# Shaping a nanobody against a DUF3293 protein

How can a small binder grip a surface that mixes broad tryptophan rings with charged arginines and glutamates? Burying rings can help, but burying a charge without a partner is costly. That is the problem posed by this DUF3293 domain-containing protein from Acetobacteraceae. All structures and binding outcomes here are computed, not measured.

Target sequence, possibly one domain of the protein: MPSAMDRGYRISRYAAGPVAARIGEPSPSADAWMAEHRAASLILITAWNPMSRPMPRRWNEEAHRRLLRALKGRPVAEGWSGNGPWQEWTIATPGGVRLGRRLCRIFRQRAFVLLRRNRRTLLVYS

Starting nanobody: QVQLVESGGGLVQAGGSLRLSCAASGSILSDNVVGWYRQAPGKQRELVAAILTNGNTNYADSVKGRFTLSRDNAKNTVYLQMNSLKPEDTAVYYCNVFNKGNYWGQGTQVTVSS

The predicted pose of the binder on its target:
Amino acid sequence: MPSAMDRGYRISRYAAGPVAARIGEPSPSADAWMAEHRAASLILITAWNPMSRPMPRRWNEEAHRRLLRALKGRPVAEGWSGNGPWQEWTIATPGGVRLGRRLCRIFRQRAFVLLRRNRRTLLVYS
Amino acid sequence: QVQLVESGGGLVQAGGSLRLSCAASGSILSDNVVGWYRQAPGKQRELVAAILTNGNTNYADSVKGRFTLSRDNAKNTVYLQMNSLKPEDTAVYYCNVFNKGNYWGQGTQVTVSS
Repeated sequence: MPSAMDRGYRISRYAAGPVAARIGEPSPSADAWMAEHRAASLILITAWNPMSRPMPRRWNEEAHRRLLRALKGRPVAEGWSGNGPWQEWTIATPGGVRLGRRLCRIFRQRAFVLLRRNRRTLLVYS
Repeated sequence: QVQLVESGGGLVQAGGSLRLSCAASGSILSDNVVGWYRQAPGKQRELVAAILTNGNTNYADSVKGRFTLSRDNAKNTVYLQMNSLKPEDTAVYYCNVFNKGNYWGQGTQVTVSS
């Protein structure tokens, strides 16, 4: 049963570096990025606004720095994802469901985006 | 239909300044998140700064305090003021909008000599 929150995720645009994606659509830019990094999949995730609660700007900036520290040593691309006034600093990194779920637990996020080569973009709830 | 045009790049000494412009037709820059990205040789394209639809600006840590992003809606232009430039800022700079489509300009070269 889709909620208003689920609909919000599904109409959002997701971007990080050269990667651009929408839920349910293939993403040639994500495929290219995965090929460049020899990755079978990638995830997009934010550390901003845990549990979809708006947080102060400085808090969100520090959360993003913690996310980057947690991914130290990995390829990371950064961008902005959302729809309308709801915009969040987003990263992409090679990885699958296990990494996405782990990061969602750490950063208290409801979902992450999963891309696999030549497949439609998935929204994955933690 | 949508064209983004960057300008203002060039050669500058370390410590110097440049102002980049991103121009477009219509309201695409005022209605959307506008991002500046850069790509140095042998590196992947990285986010530098973004201006959100509500006017809030956000910066990568490597440029925070040195770069300032602004939007002039009357001119359909976004500016990136780059101060205290360093050799590691050398790159091609791109502006980007992602709404219905993902739009990039052709880029403008910034070269910072030591």

Numbering runs sequentially along each chain, without an antibody scheme. Each step changes the incumbent, the best binder so far, in its binding loops (CDR1, CDR2 and CDR3).

## Step 1: V33->P + N54->S

Q: What do proline in CDR1 and serine in CDR2 do?

A: The pair is computed to be strongly unfavorable. V33 rests against target Q87, while N54 has no stable partner. The variant cannot be placed reliably, so the cause is unclear.

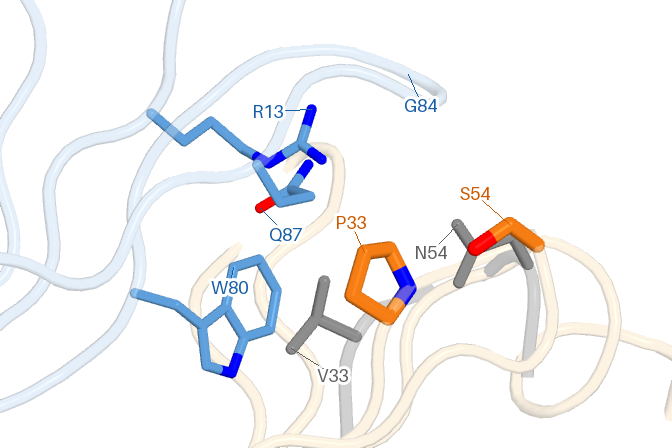
V33->P + N54->S near target W80 and Q87, with old side chains gray, new ones orange and target residues blue. Throughout, dashed lines are the polar contacts of just the one model drawn; the text follows the consensus of the predictions, so the two can differ.

## Step 2: L52->V + N56->W

Q: What if one CDR2 side chain shrinks and another grows?

A: The variant is predicted to bind worse. W56 reaches target W48, R57 and W80, where asparagine only grazed R57. The shorter V52 keeps target W80 but loses Q87, which may outweigh that gain.

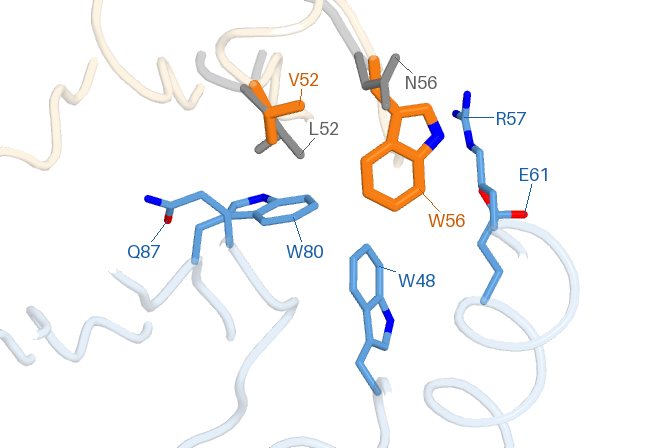
L52->V + N56->W with target W48, R57, W80 and Q87.

## Step 3: T53->L + F98->Y

Q: How do a CDR2 leucine and a CDR3 tyrosine fare?

A: Predicted binding is much worse. T53 skims target G84 and P85, and F98 lies against target R13, Y14, A15 and A20. No dependable pose emerges to separate the changes.

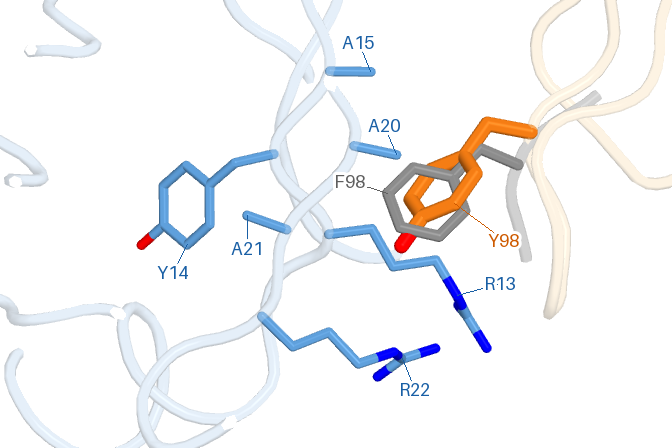
F98->Y with target R13, Y14, A15 and A20.

## Step 4: N102->D

Q: What does a negative charge late in CDR3 do?

A: It is computed to be unfavorable. N102 touches target A20, whose methyl group cannot compensate a charge. That explanation is tentative, since the variant's placement is uncertain.

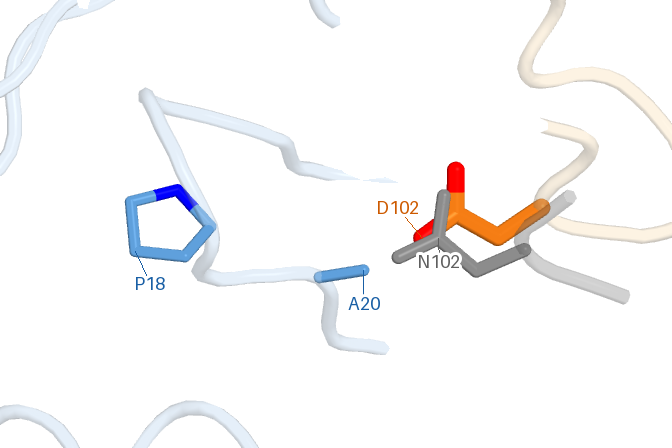
N102->D beside target P18 and A20.

## Step 5: L52->I + F98->Y

Q: What happens when tyrosine accompanies a CDR2 isoleucine?

A: The pair is predicted to bind far worse. Isoleucine branches closer to the backbone than L52, which meets target W80 and Q87. Without a trustworthy pose, the shared F98->Y is only a suspect.

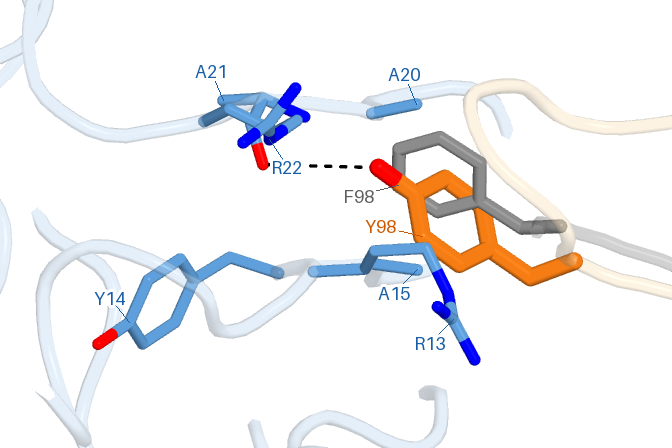
F98->Y near target R13, Y14 and A15.

## Step 6: A50->K + F98->V

Q: What about lysine in CDR2 and valine in CDR3?

A: The computed effect is very unfavorable, and the binding geometry is unresolved. Lysine adds bulk and charge where A50 meets target W80, while valine removes the F98 ring. Either could be responsible.

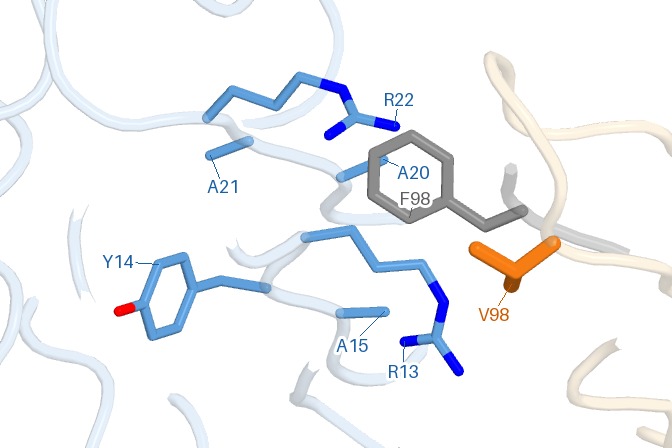
F98->V, with the variant laid onto the earlier design's pose, near target R13, A15 and A20.

## Step 7: A50->V + N56->E

Q: How does CDR2 respond to valine and glutamate?

A: Predicted binding is essentially unchanged. V50 retains target W80, and E56 forms a salt bridge with target R57. Binder N58 gains target W89 while framework L47 loses W80, so the effects may cancel. The starting design remains the incumbent.

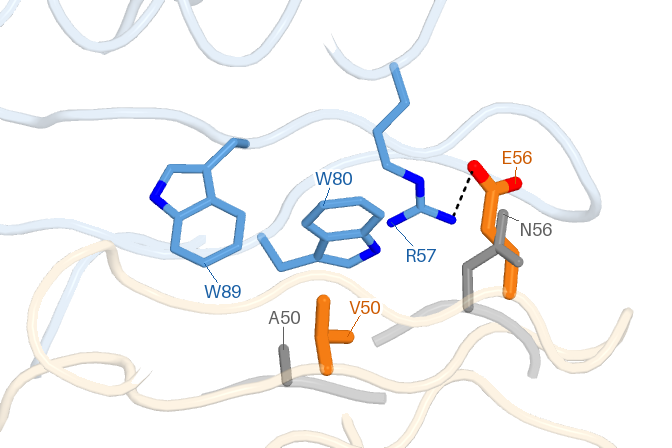
A50->V + N56->E with target R57, W80 and W89.

## Step 8: N58->V

Q: What follows when a CDR2 amide becomes nonpolar?

A: The change is computed to be favorable and is carried forward. N58 meets only target W80, whereas V58 nestles among W48, W80 and W89, rings that plausibly prefer a hydrocarbon neighbour. Binder T53 also gains a hydrogen bond to target Q87, although CDR3 loses some contact with target A20 and R22.

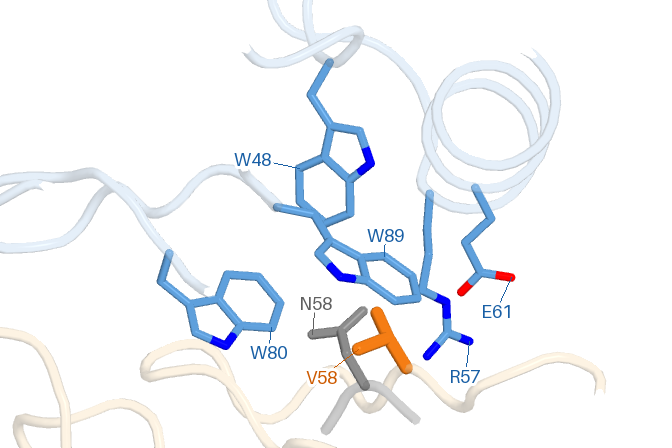
N58->V among target W48, W80 and W89.

## Step 9: K100->E

Q: What does reversing a CDR3 charge do?

A: The variant is predicted to bind much worse. K100 hydrogen-bonds through its backbone to target R13, while E100 makes salt bridges with target R13 and R22. Binder F98 loses target S81 but regains A20. These contacts do not explain so large a drop.

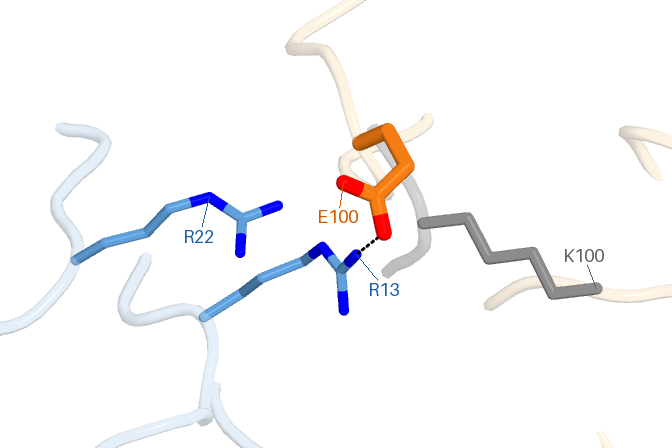
K100->E, with the old binder laid onto the new pose, beside target R13 and R22.

## Step 10: T53->K + Y59->I

Q: How do lysine and isoleucine fare in CDR2?

A: They are computed to be highly unfavorable. T53 hydrogen-bonds to target Q87 and the P85 backbone, while Y59 just brushes target W89. Lysine may disrupt those bonds, but no reliable model shows it.

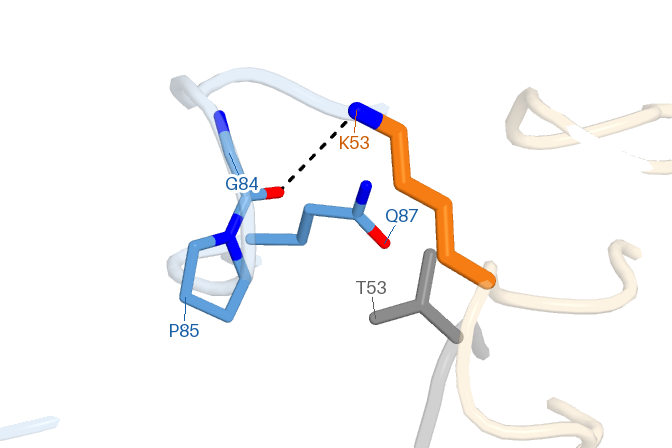
T53->K near target G84, P85 and Q87.

## Step 11: N99->G + K100->G

Q: What if neighbouring CDR3 residues lose their side chains?

A: This variant is predicted to bind better and becomes the incumbent. Position 99 gives up hydrogen bonds to target R13 and G84, while G100 keeps its backbone bond to R13. The contacts show no gain, though the loop may settle more easily, or benefit from removing a positive charge near arginine.

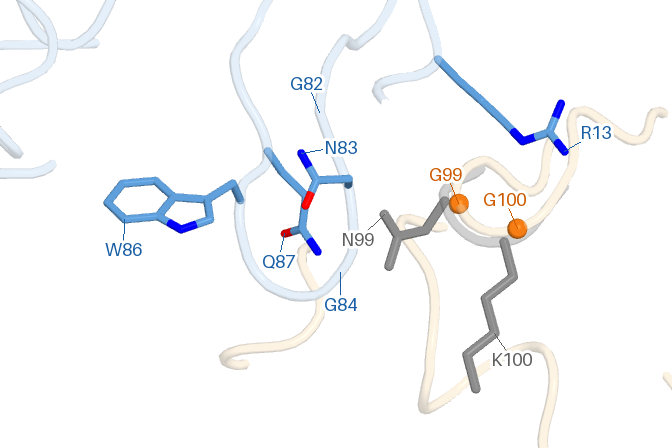
N99->G + K100->G near target R13 and G84.

## Step 12: G100->P + N102->S

Q: What do proline and serine do in CDR3?

A: Together they are computed to be unfavorable. Proline, rigid and lacking a backbone NH, loses the hydrogen bond to target R13. S102 gives up asparagine's faint contact with target A15 and A20. Both losses may contribute.

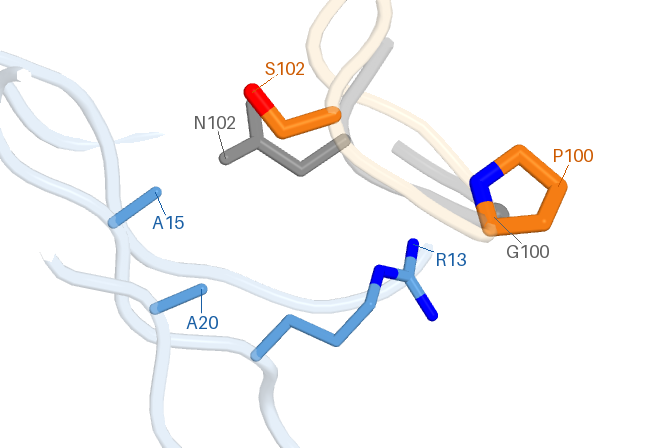
G100->P + N102->S with target R13, A15 and A20.

## Step 13: F98->Y

Q: What does the added hydroxyl do by itself?

A: Predicted binding is far worse. Y98 keeps phenylalanine's contacts with target R13, A15, W80 and S81, and adds hydrogen bonds to the target backbone at R13 and G82. Burying a hydroxyl may cost more than those bonds repay.

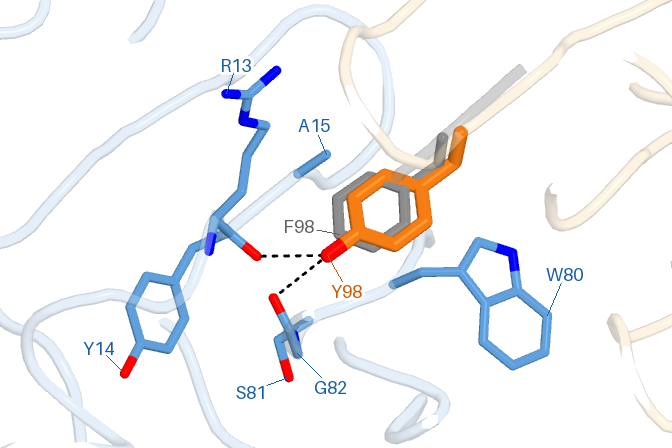
F98->Y with target R13, A15, W80, S81 and G82.

## Step 14: F98->L

Q: How does leucine compare at this position?

A: It is computed to be strongly unfavorable, with no credible pose. Leucine is nonpolar but lacks the flat ring. Alongside the tyrosine and valine results, this suggests the site needs phenylalanine's particular shape and chemistry.

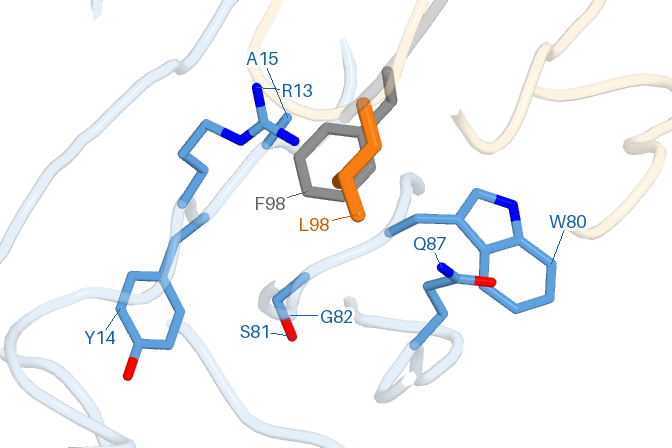
F98->L near target R13, A15, W80 and S81.

## Step 15: V33->N + G100->R

Q: What about asparagine in CDR1 and arginine in CDR3?

A: The pair is predicted to bind much worse. N33 trades nonpolar contact with target W80 and Q87 for a hydrogen bond to Q87, which binder T53 no longer holds. R100 loses the backbone bond to target R13 and brings like charges near each other. Either change could be costly.

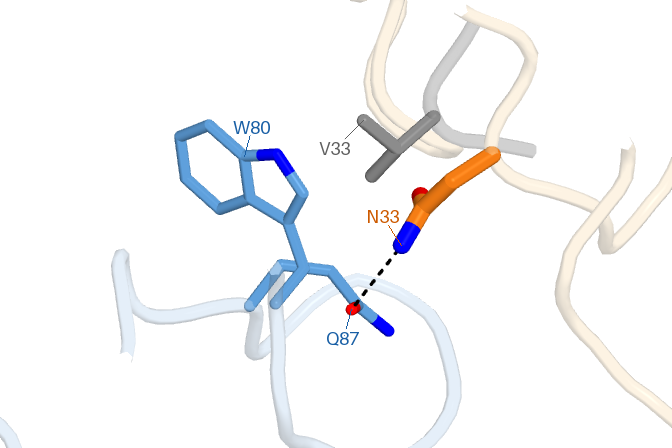
V33->N with target W80 and Q87.

## Step 16: L52->P

Q: How does proline fare within CDR2?

A: The computed effect is unfavorable. L52 spans target W48 and W80, but P52 reaches only W80. Framework Y37 and Q44 also lose hydrogen bonds to target E78 and H37. Leucine's reach seems useful, consistent with the valine and isoleucine variants.

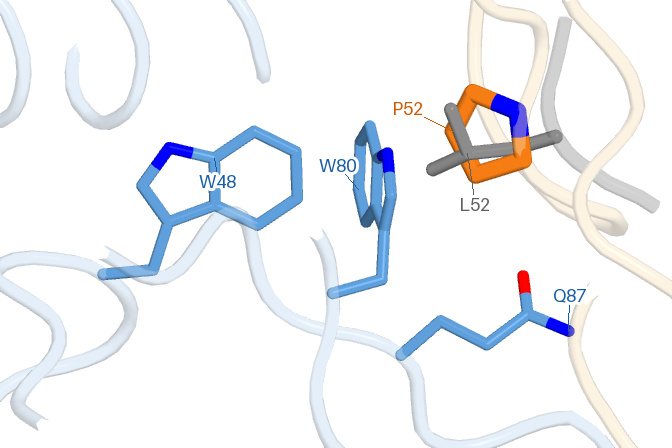
L52->P with target W48, W80 and Q87.

## Step 17: V58->H + G99->N

Q: What follows from histidine in CDR2 and restoring asparagine in CDR3?

A: Binding is predicted to be far worse. H58 adds contact with target W48 and R57 and a hydrogen bond to target E61, while N99, like glycine, only grazes target R13. Binder F98 loses target W80 and S81, so the additions may come at its expense.

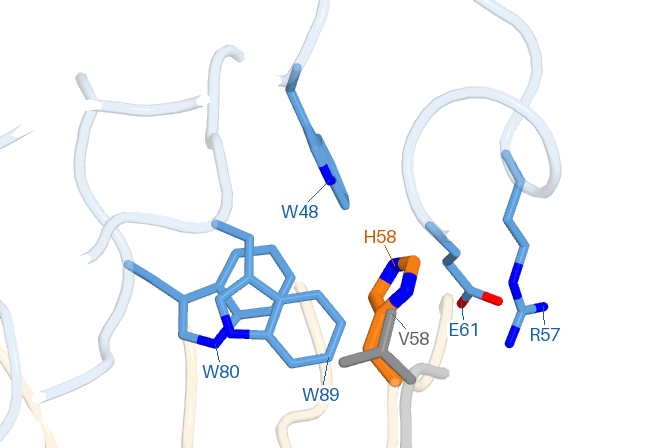
V58->H with target W48, R57, E61, W80 and W89.

## Step 18: N56->I + N102->Y

Q: What if asparagines in CDR2 and CDR3 give way to isoleucine and tyrosine?

A: The pair is computed to be favorable and is kept. I56 maintains contact with target R57. Where asparagine hardly reached, Y102 covers target A15, G17 and A20 and hydrogen-bonds to the G17 backbone. Framework W104 also meets target G17. These small residues seem to leave room for a ring, though neither change is tested alone.

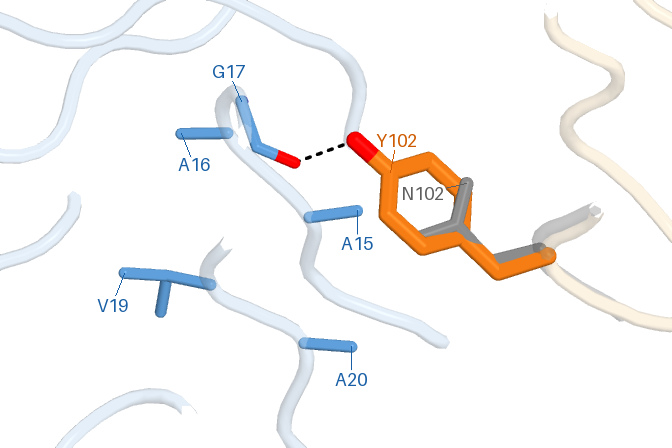
N102->Y with target A15, G17 and A20.

## Step 19: G101->L

Q: What does leucine do in place of this CDR3 glycine?

A: The variant is predicted to bind worse. Both residues merely skim target R13, and framework Y37 loses its hydrogen bond to the target E78 backbone. Glycine's flexibility may matter, but the contacts leave that open.

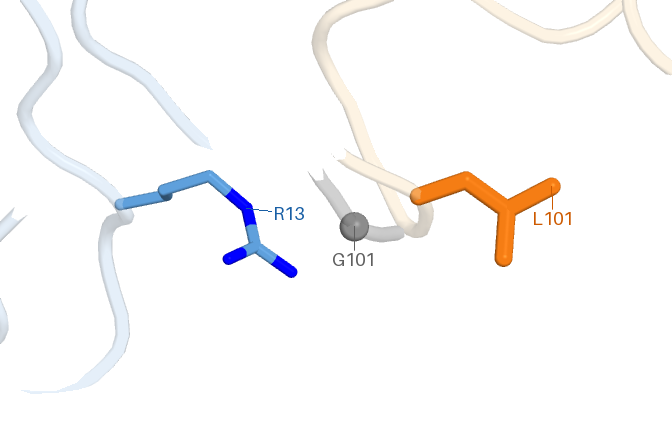
G101->L beside target R13.

## The resulting design

The best design comes from step 18 and carries N56->I + N58->V + N99->G + K100->G + N102->Y. It is predicted to bind far better than the start, with a confidently modelled interface.

Final nanobody: QVQLVESGGGLVQAGGSLRLSCAASGSILSDNVVGWYRQAPGKQRELVAAILTNGITVYADSVKGRFTLSRDNAKNTVYLQMNSLKPEDTAVYYCNVFGGGYYWGQGTQVTVSS

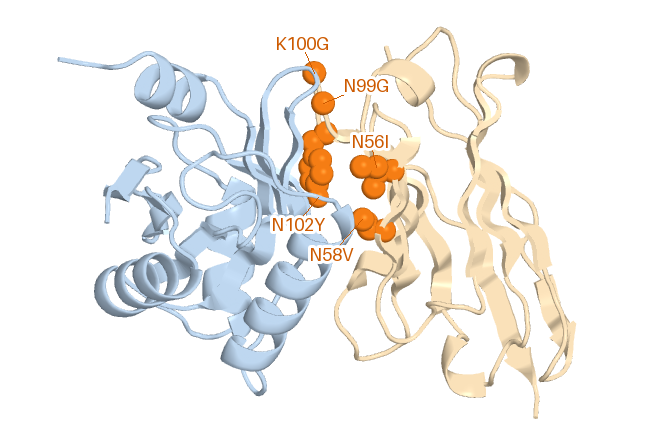
The final complex, with the target pale blue, the binder pale orange and side chains that differ from the start as orange spheres.

## What this target wants

The predictions favor nonpolar side chains around target W48, W80 and W89, supplied by binder V33, L47, A50, L52 and V58. Binder T53 offers a small hydrogen-bonding partner for target Q87, and I56 lies against target R57. In the framework, Y37 and Q44 provide hydrogen bonds, while D61 and K64 pair with target R65 and E61.

In CDR3, they favor phenylalanine at 98, flexible glycines at 99 to 101 beside target R13, and, as part of a paired change, tyrosine at 102 over target A15, G17 and A20.

They argue against replacing F98, shortening L52, placing glutamate at 100 or aspartate at 102, and adding bulk at 101. Extra salt bridges and hydrogen bonds do not by themselves improve predicted binding here.